How can a binder grip a site where oily aromatic rings lie among polar loops? It has to cover the rings without leaving polar groups buried and unpaired. That is the problem posed by the molybdopterin synthase sulfur carrier subunit from unclassified Desulfobacteraceae, the target of this 72-residue minibinder. Every structure and binding outcome described here is computed rather than measured.

Target sequence: MDKASKVETTFYGLLKRVFQEEKKQVDLSKALNIRTLLLGLCNSRERHDRIFDEYGNVRQNISIFINGRNILFLKGLETELNAGDSVAIFPPMAGG

Starting binder: VTITDEELEDLLDEAEVARALLRTQRREFRRLARENPDLYEVFREQVRILQQYADRLEAIIRRLEEEEEESE

Predicted structure:
Amino acid sequence: MDKASKVETTFYGLLKRVFQEEKKQVDLSKALNIRTLLLGLCNSRERHDRIFDEYGNVRQNISIFINGRNILFLKGLETELNAGDSVAIFPPMAGG
Amino acid sequence: VTITDEELEDLLDEAEVARALLRTQRREFRRLARENPDLYEVFREQVRILQQYADRLEAIIRRLEEEEEESE
């Protein structure tokens, strides 16, 4: 399995329907971080608004983890990704 | 119960991930909140959200396990 330049992103809860996938392999380049990962995943206004607020920050009720570590404990959106990382994105409670 | 084995495995995996993340976040929340008071409320809110999510997954699994044991 070639993991040299890929990250596995797993969508949980209602995000599975928003992104229409449970797991997605995302190709990484040397400049890719959480921000670029999310921007690439949010290819519609609806996806973007679900993840980002109007100021471009990740909504506080969205939790993003890299290898089990919340990005808030790292560099937030500027957290660098490494090949083979597992990213998990959790929504607020389903349905609301 | 009418779910497939793959669907049940996915639920179990999802619950395992949520429980592991919750345990890790609870440990980090207490220590990092003391070291990073500016982030206290954000950590607290995210732990609550993950806890609610994990609780819901655990309830679903428990119900499926109980249905299997009851047999009818």

Binder residues are spelled out, while three-letter names denote target residues. Each candidate is built from and compared with the parent sequence, the best design so far.

## Candidate 1

What follows from swapping glutamine 25 to glycine and glutamine 46 to tyrosine? The first rests on the target's Phe65 and Phe73; the second hydrogen-bonds to Ser63, Asn70 and the backbone of Gln60 and Ile62.

The pair is predicted to be damaging, and no reliable binding arrangement emerges. Lost packing or lost hydrogen bonds could be responsible.

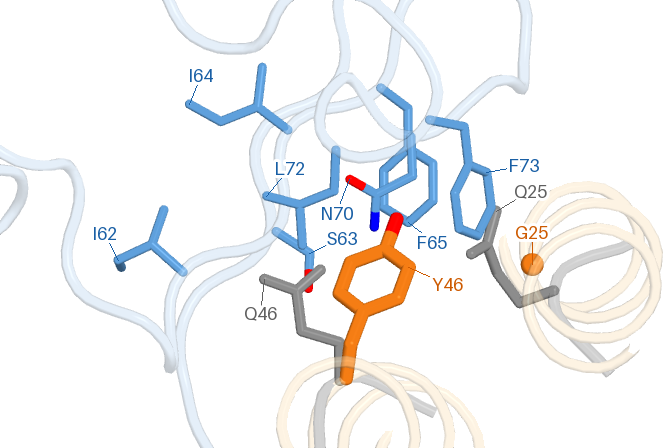
Glutamine 25 to glycine and glutamine 46 to tyrosine, overlaid on the parent pose near Ser63, Phe65 and Phe73, with old side chains gray, new ones orange and target residues blue. The close-ups each come from a single predicted structure, whose polar contacts are dashed; only those that persist from model to model count as bonds in the text.

## Candidate 2

What about glutamine 25 to methionine, beside Phe65 and Phe73, with leucine 50 to phenylalanine, against Phe90?

The modelled interface improves greatly, and this becomes the parent sequence. Methionine touches Phe65, Asn70 and Phe73, while phenylalanine spans Ser63, Phe65 and Phe90. Elsewhere, packing on Arg69 and Pro91 appears, while glutamate 14's salt bridge to Lys16 and glutamine 46's backbone hydrogen bonds disappear. Fuller nonpolar coverage of the rings probably outweighs these losses, though neither swap can be credited alone.

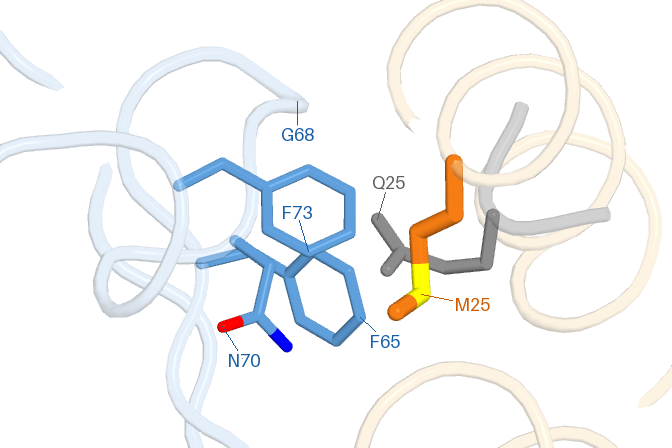
Glutamine 25 to methionine beside Phe65, Asn70 and Phe73.

## Candidate 3

How do glutamate 14 to glutamine, valine 17 to tryptophan and phenylalanine 43 to valine fare? The originals respectively contact Tyr12, graze Tyr12 and Phe90, and lean on Phe73.

They are predicted to be severely damaging, leaving the binder's placement uncertain. Tryptophan may crowd Tyr12, and valine may fall short of Phe73.

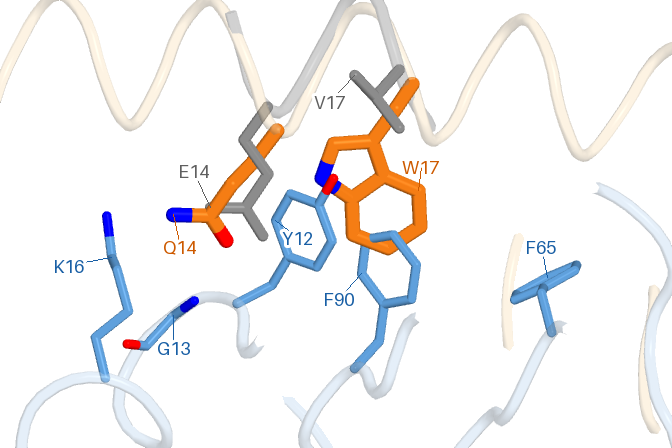
Glutamate 14 to glutamine and valine 17 to tryptophan, overlaid on the parent pose near Tyr12 and Phe90.

## Candidate 4

What if glutamate 14 to glutamine accompanies leucine 21 to phenylalanine and phenylalanine 29 to tyrosine? Glutamate meets Tyr12, leucine covers Phe65, Gly68 and Phe90, and phenylalanine brushes Phe73.

The modelled interface deteriorates sharply. Those contacts all persist, glutamine adds a hydrogen bond to the Gly13 backbone, and phenylalanine 21 reaches Ala88, so the contacts do not explain the decline.

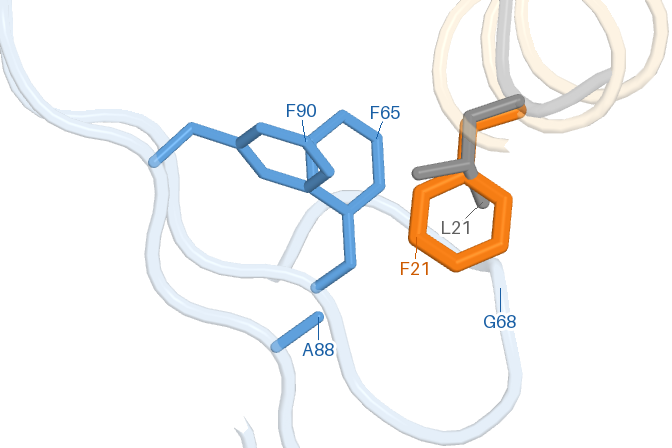
Leucine 21 to phenylalanine among Phe65, Gly68, Ala88 and Phe90.

## Candidate 5

What comes of glutamate 14 to isoleucine, phenylalanine 43 to valine and tyrosine 53 to tryptophan? The first two touch Tyr12 and Phe73 respectively; tyrosine lies along Phe90, Pro91 and Met93.

The set is predicted to be highly damaging, with no dependable pose. Tryptophan may fit the loop poorly, although either companion swap could be responsible.

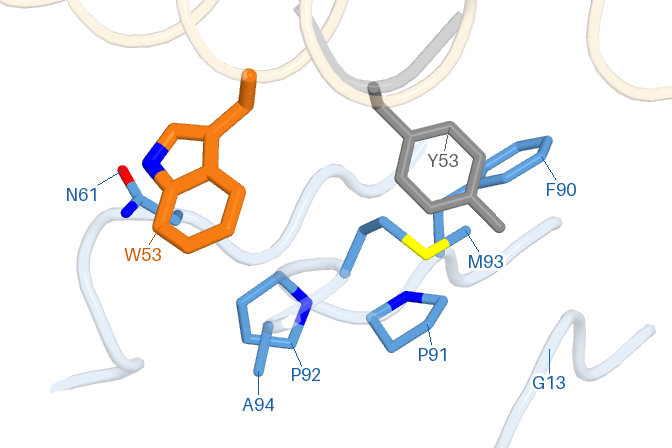
Tyrosine 53 to tryptophan, overlaid on the parent pose near Phe90, Pro91 and Met93.

## Candidate 6

What do arginine 56 to serine and isoleucine 60 to histidine do? Arginine touches Met93, while isoleucine has no steady partner.

They are predicted to be tolerated, with no clear gain, and are not kept. Serine retains Met93 and hydrogen-bonds to the Ala94 backbone, histidine meets Gly95 and Gly96, and the Lys16 salt bridge returns. The target's tail may be too flexible to reward extra contacts.

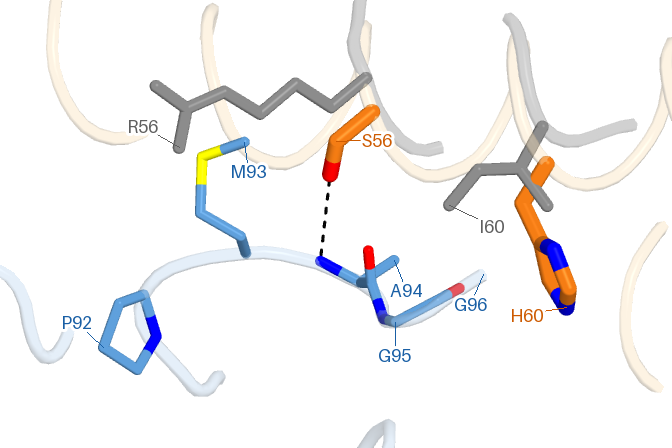
Arginine 56 to serine and isoleucine 60 to histidine along Pro92 through Gly96.

## Candidate 7

How about valine 17 to methionine, at the edge of Tyr12 and Phe90, with glutamine 46 to valine, against Leu72?

The modelled interface deteriorates badly, and the docking becomes uncertain. Valine at 46 is shorter and less helix-friendly, which may contribute.

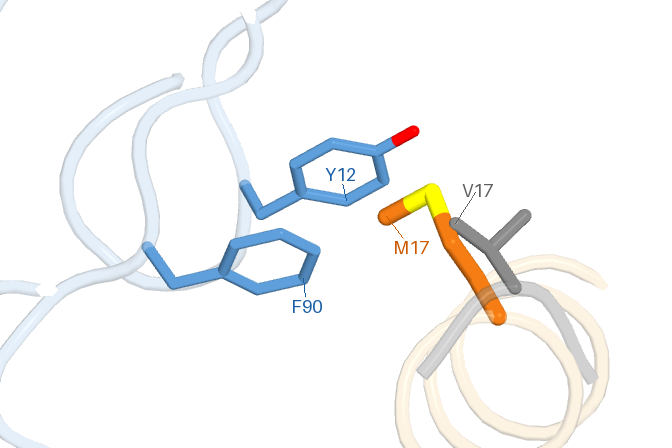
Valine 17 to methionine, overlaid on the parent pose near Tyr12 and Phe90.

## Candidate 8

What happens with phenylalanine 43 to leucine, facing Phe73, and arginine 56 to serine, facing Met93?

The modelled interface holds steady, and the parent sequence stays. Both contacts survive, serine bonds to the Ala94 backbone, and the Lys16 salt bridge reappears. Leucine apparently supplies enough nonpolar surface to replace the ring.

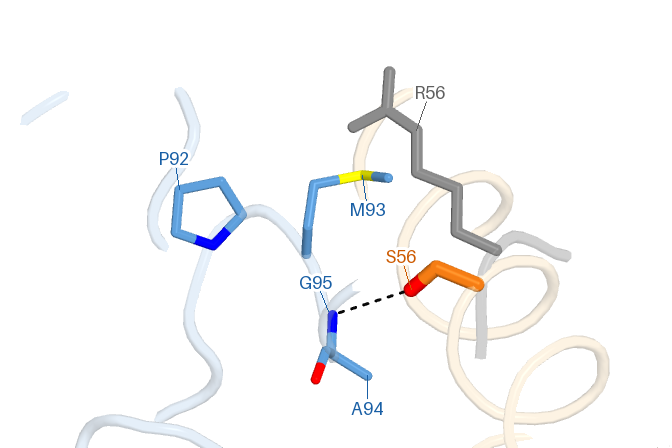
Arginine 56 to serine beside Met93 and Ala94.

## Candidate 9

Where do glutamate 28 to phenylalanine, leucine 32 to alanine and phenylalanine 43 to threonine lead? All three originals touch Phe73, and glutamate also forms a salt bridge with Arg69.

The combination is predicted to be very damaging, yielding no trustworthy complex. Removing the charge while uncovering Phe73 is a plausible cause.

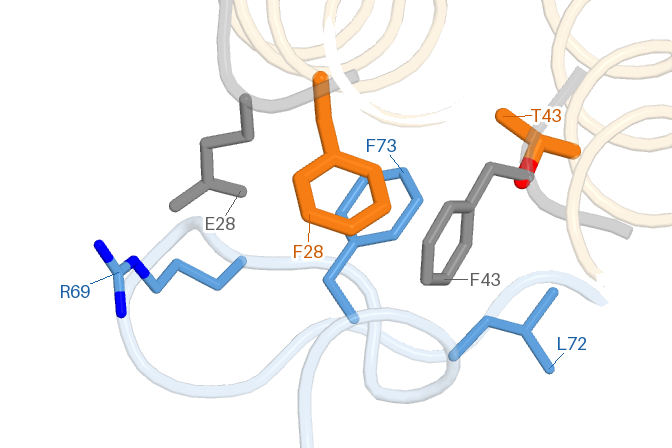
Glutamate 28 to phenylalanine and phenylalanine 43 to threonine near Arg69, Leu72 and Phe73.

## Candidate 10

What results from glutamate 14 to valine, at Tyr12, and phenylalanine 50 to glutamine, over Ser63, Phe65 and Phe90?

The modelled interface deteriorates steeply, and the binder cannot be placed reliably. A polar amide probably suits this aromatic patch poorly, though valine may share the blame.

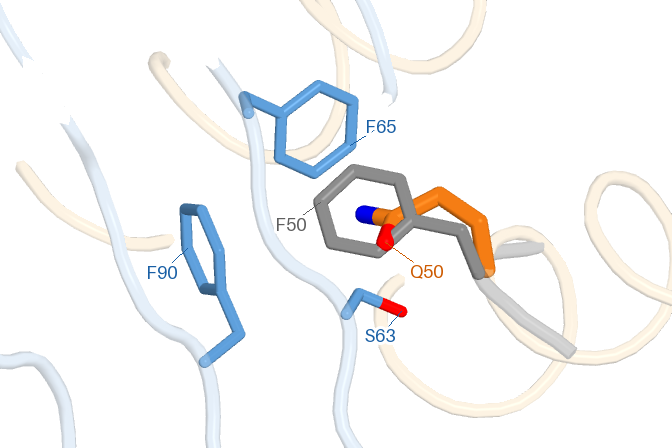
Phenylalanine 50 to glutamine, overlaid on the parent pose near Ser63, Phe65 and Phe90.

## Candidate 11

How does the binder take glutamate 14 to tyrosine, against Tyr12, and arginine 56 to isoleucine, against Met93?

The swaps are predicted to be strongly damaging, with no settled pose. These peripheral positions may prefer small or flexible polar side chains.

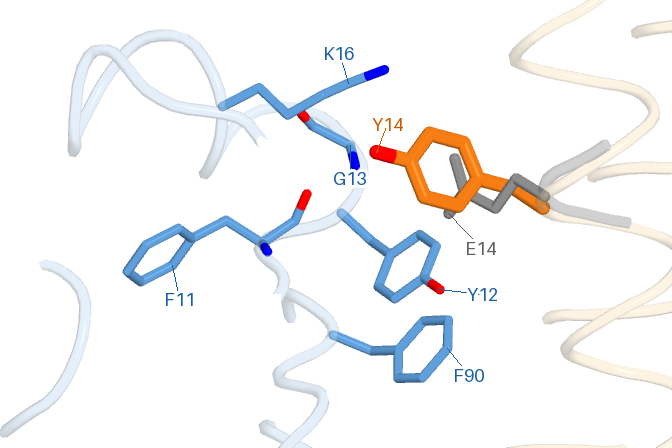
Glutamate 14 to tyrosine, overlaid on the parent pose near Tyr12 and Lys16.

## Candidate 12

What of glutamate 28 to asparagine and leucine 57 to phenylalanine? Glutamate contacts Arg69 and Phe73; leucine makes no lasting target contact.

The modelled interface deteriorates greatly, leaving the arrangement in doubt. Neutral asparagine cannot form the salt bridge, which may matter, as may the added bulk at 57.

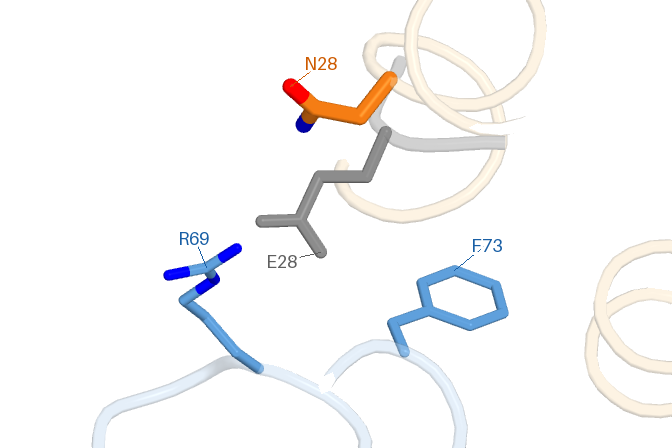
Glutamate 28 to asparagine, overlaid on the parent pose near Arg69 and Phe73.

## Candidate 13

What is the effect of methionine 25 to phenylalanine and phenylalanine 50 to leucine? Position 25 meets Phe65, Asn70 and Phe73, and position 50 covers Ser63, Phe65 and Phe90.

The pair is predicted to be severely damaging, without a convincing pose. A ring at 25 seemingly cannot make up for removing one at 50, and may itself fit poorly.

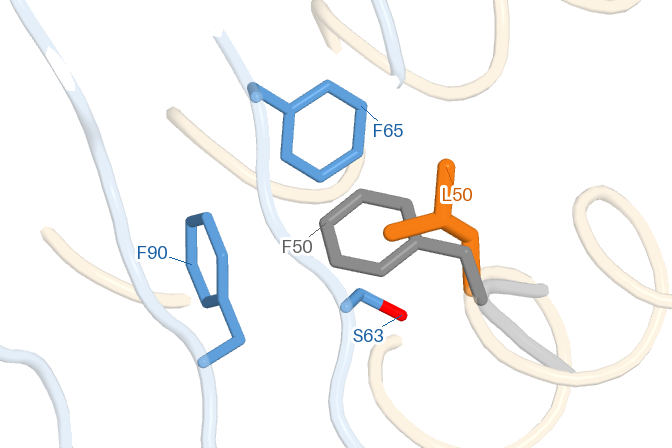
Phenylalanine 50 to leucine, overlaid on the parent pose near Ser63, Phe65 and Phe90.

## Candidate 14

What changes with glutamate 28 to tryptophan and phenylalanine 43 to tryptophan? Both originals flank Phe73, and glutamate pairs with Arg69.

The modelled interface deteriorates heavily. Both tryptophans touch Phe73; the first also rests on Arg69, and the second hydrogen-bonds to the Leu72 backbone. The lost salt bridge or excess bulk likely outweighs that bond.

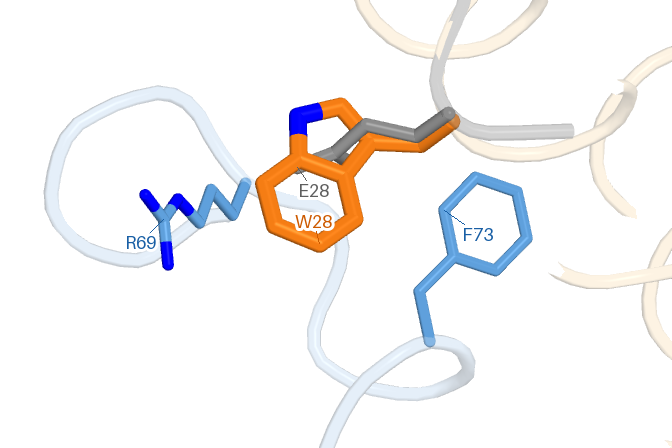
Glutamate 28 to tryptophan beside Arg69 and Phe73.

## Candidate 15

How do methionine 25 to glutamine, amid Phe65, Asn70 and Phe73, and arginine 56 to leucine, on Met93, perform?

They are predicted to be damaging, although both positions keep their partners and glutamine adds a hydrogen bond to Asn70. That bond may not repay the cost of burying an amide between rings, but leucine's role is unresolved.

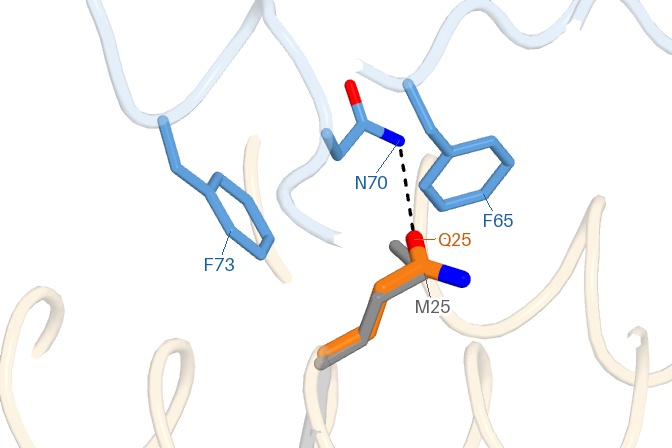
Methionine 25 to glutamine beside Phe65, Asn70 and Phe73.

## Candidate 16

What follows methionine 25 to leucine, phenylalanine 43 to histidine and tyrosine 53 to arginine? Methionine contacts Phe65, Asn70 and Phe73; phenylalanine, Phe73; and tyrosine, Phe90, Pro91 and Met93.

The modelled interface deteriorates drastically, and no credible placement remains. Making two ring-facing positions more polar is a possible cause.

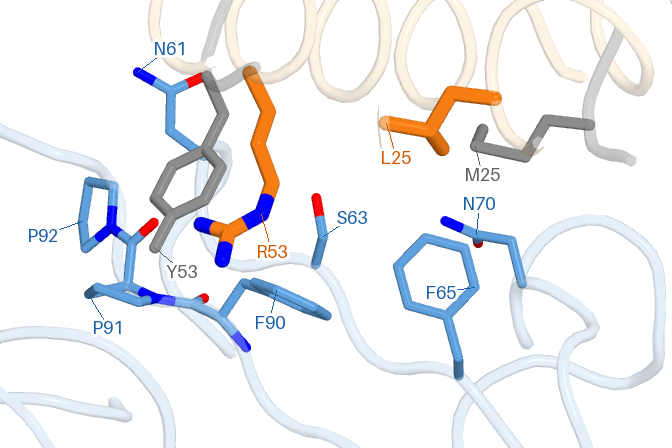
Tyrosine 53 to arginine and methionine 25 to leucine, overlaid on the parent pose near Phe65, Asn70 and Phe90.

## Candidate 17

What about glutamate 28 to aspartate, leucine 32 to threonine and phenylalanine 43 to leucine? The originals surround Phe73, with glutamate bridging to Arg69.

The set is predicted to be advantageous and becomes the parent sequence. All three still touch Phe73, aspartate keeps the salt bridge, and isoleucine 49 gains contact with Gln60. Smaller side chains may let the helices settle more comfortably, though no single swap is isolated.

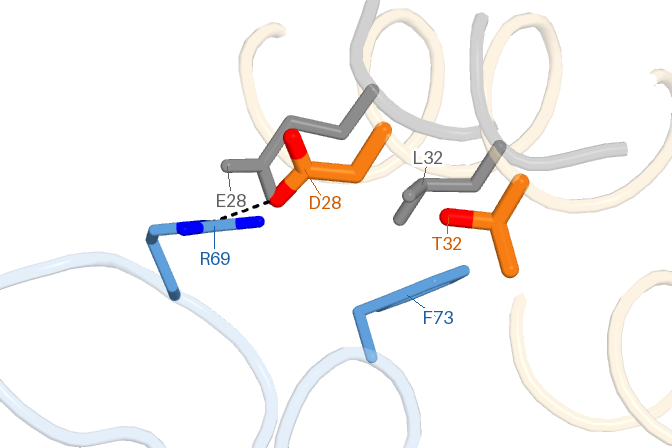
Glutamate 28 to aspartate and leucine 32 to threonine beside Arg69 and Phe73.

## What does this target want?

Candidate 17 is the best overall and is predicted to bind far better than the start. It carries methionine 25, aspartate 28, threonine 32, leucine 43 and phenylalanine 50.

Final binder: VTITDEELEDLLDEAEVARALLRTMRRDFRRTARENPDLYEVLREQVRIFQQYADRLEAIIRRLEEEEEESE

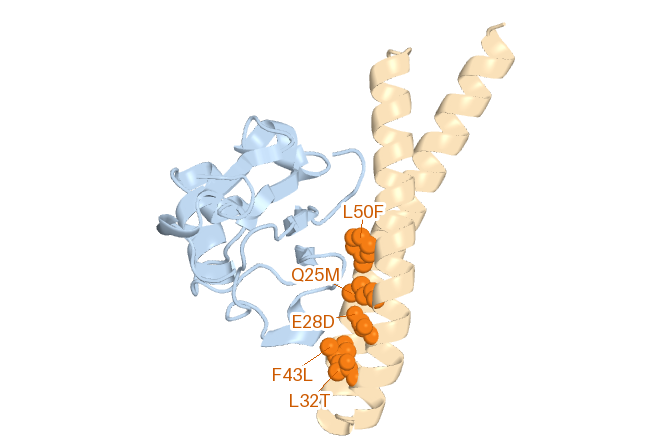
The final complex, with the target pale blue, the binder pale orange and side chains that differ from the start as orange spheres.

The predictions favor a nonpolar core over Phe65, Phe73 and Phe90, made of leucine 21, flexible methionine 25, and aromatic phenylalanine 50 and tyrosine 53. Beside it, they favor an acid at 28 to pair with Arg69, and leucine or phenylalanine at 43 against Phe73. Position 32 accepts leucine or threonine, and position 56 accepts arginine or serine.

They also favor keeping glutamate 14, valine 17 and glutamine 46, since every candidate replacing one fares worse. They disfavor more polar core residues, loss of the acid at 28, and new rings at 17, 21 or 25. Because the swaps always come in groups, these preferences are inferences, and extra contacts alone do not guarantee a better modelled interface.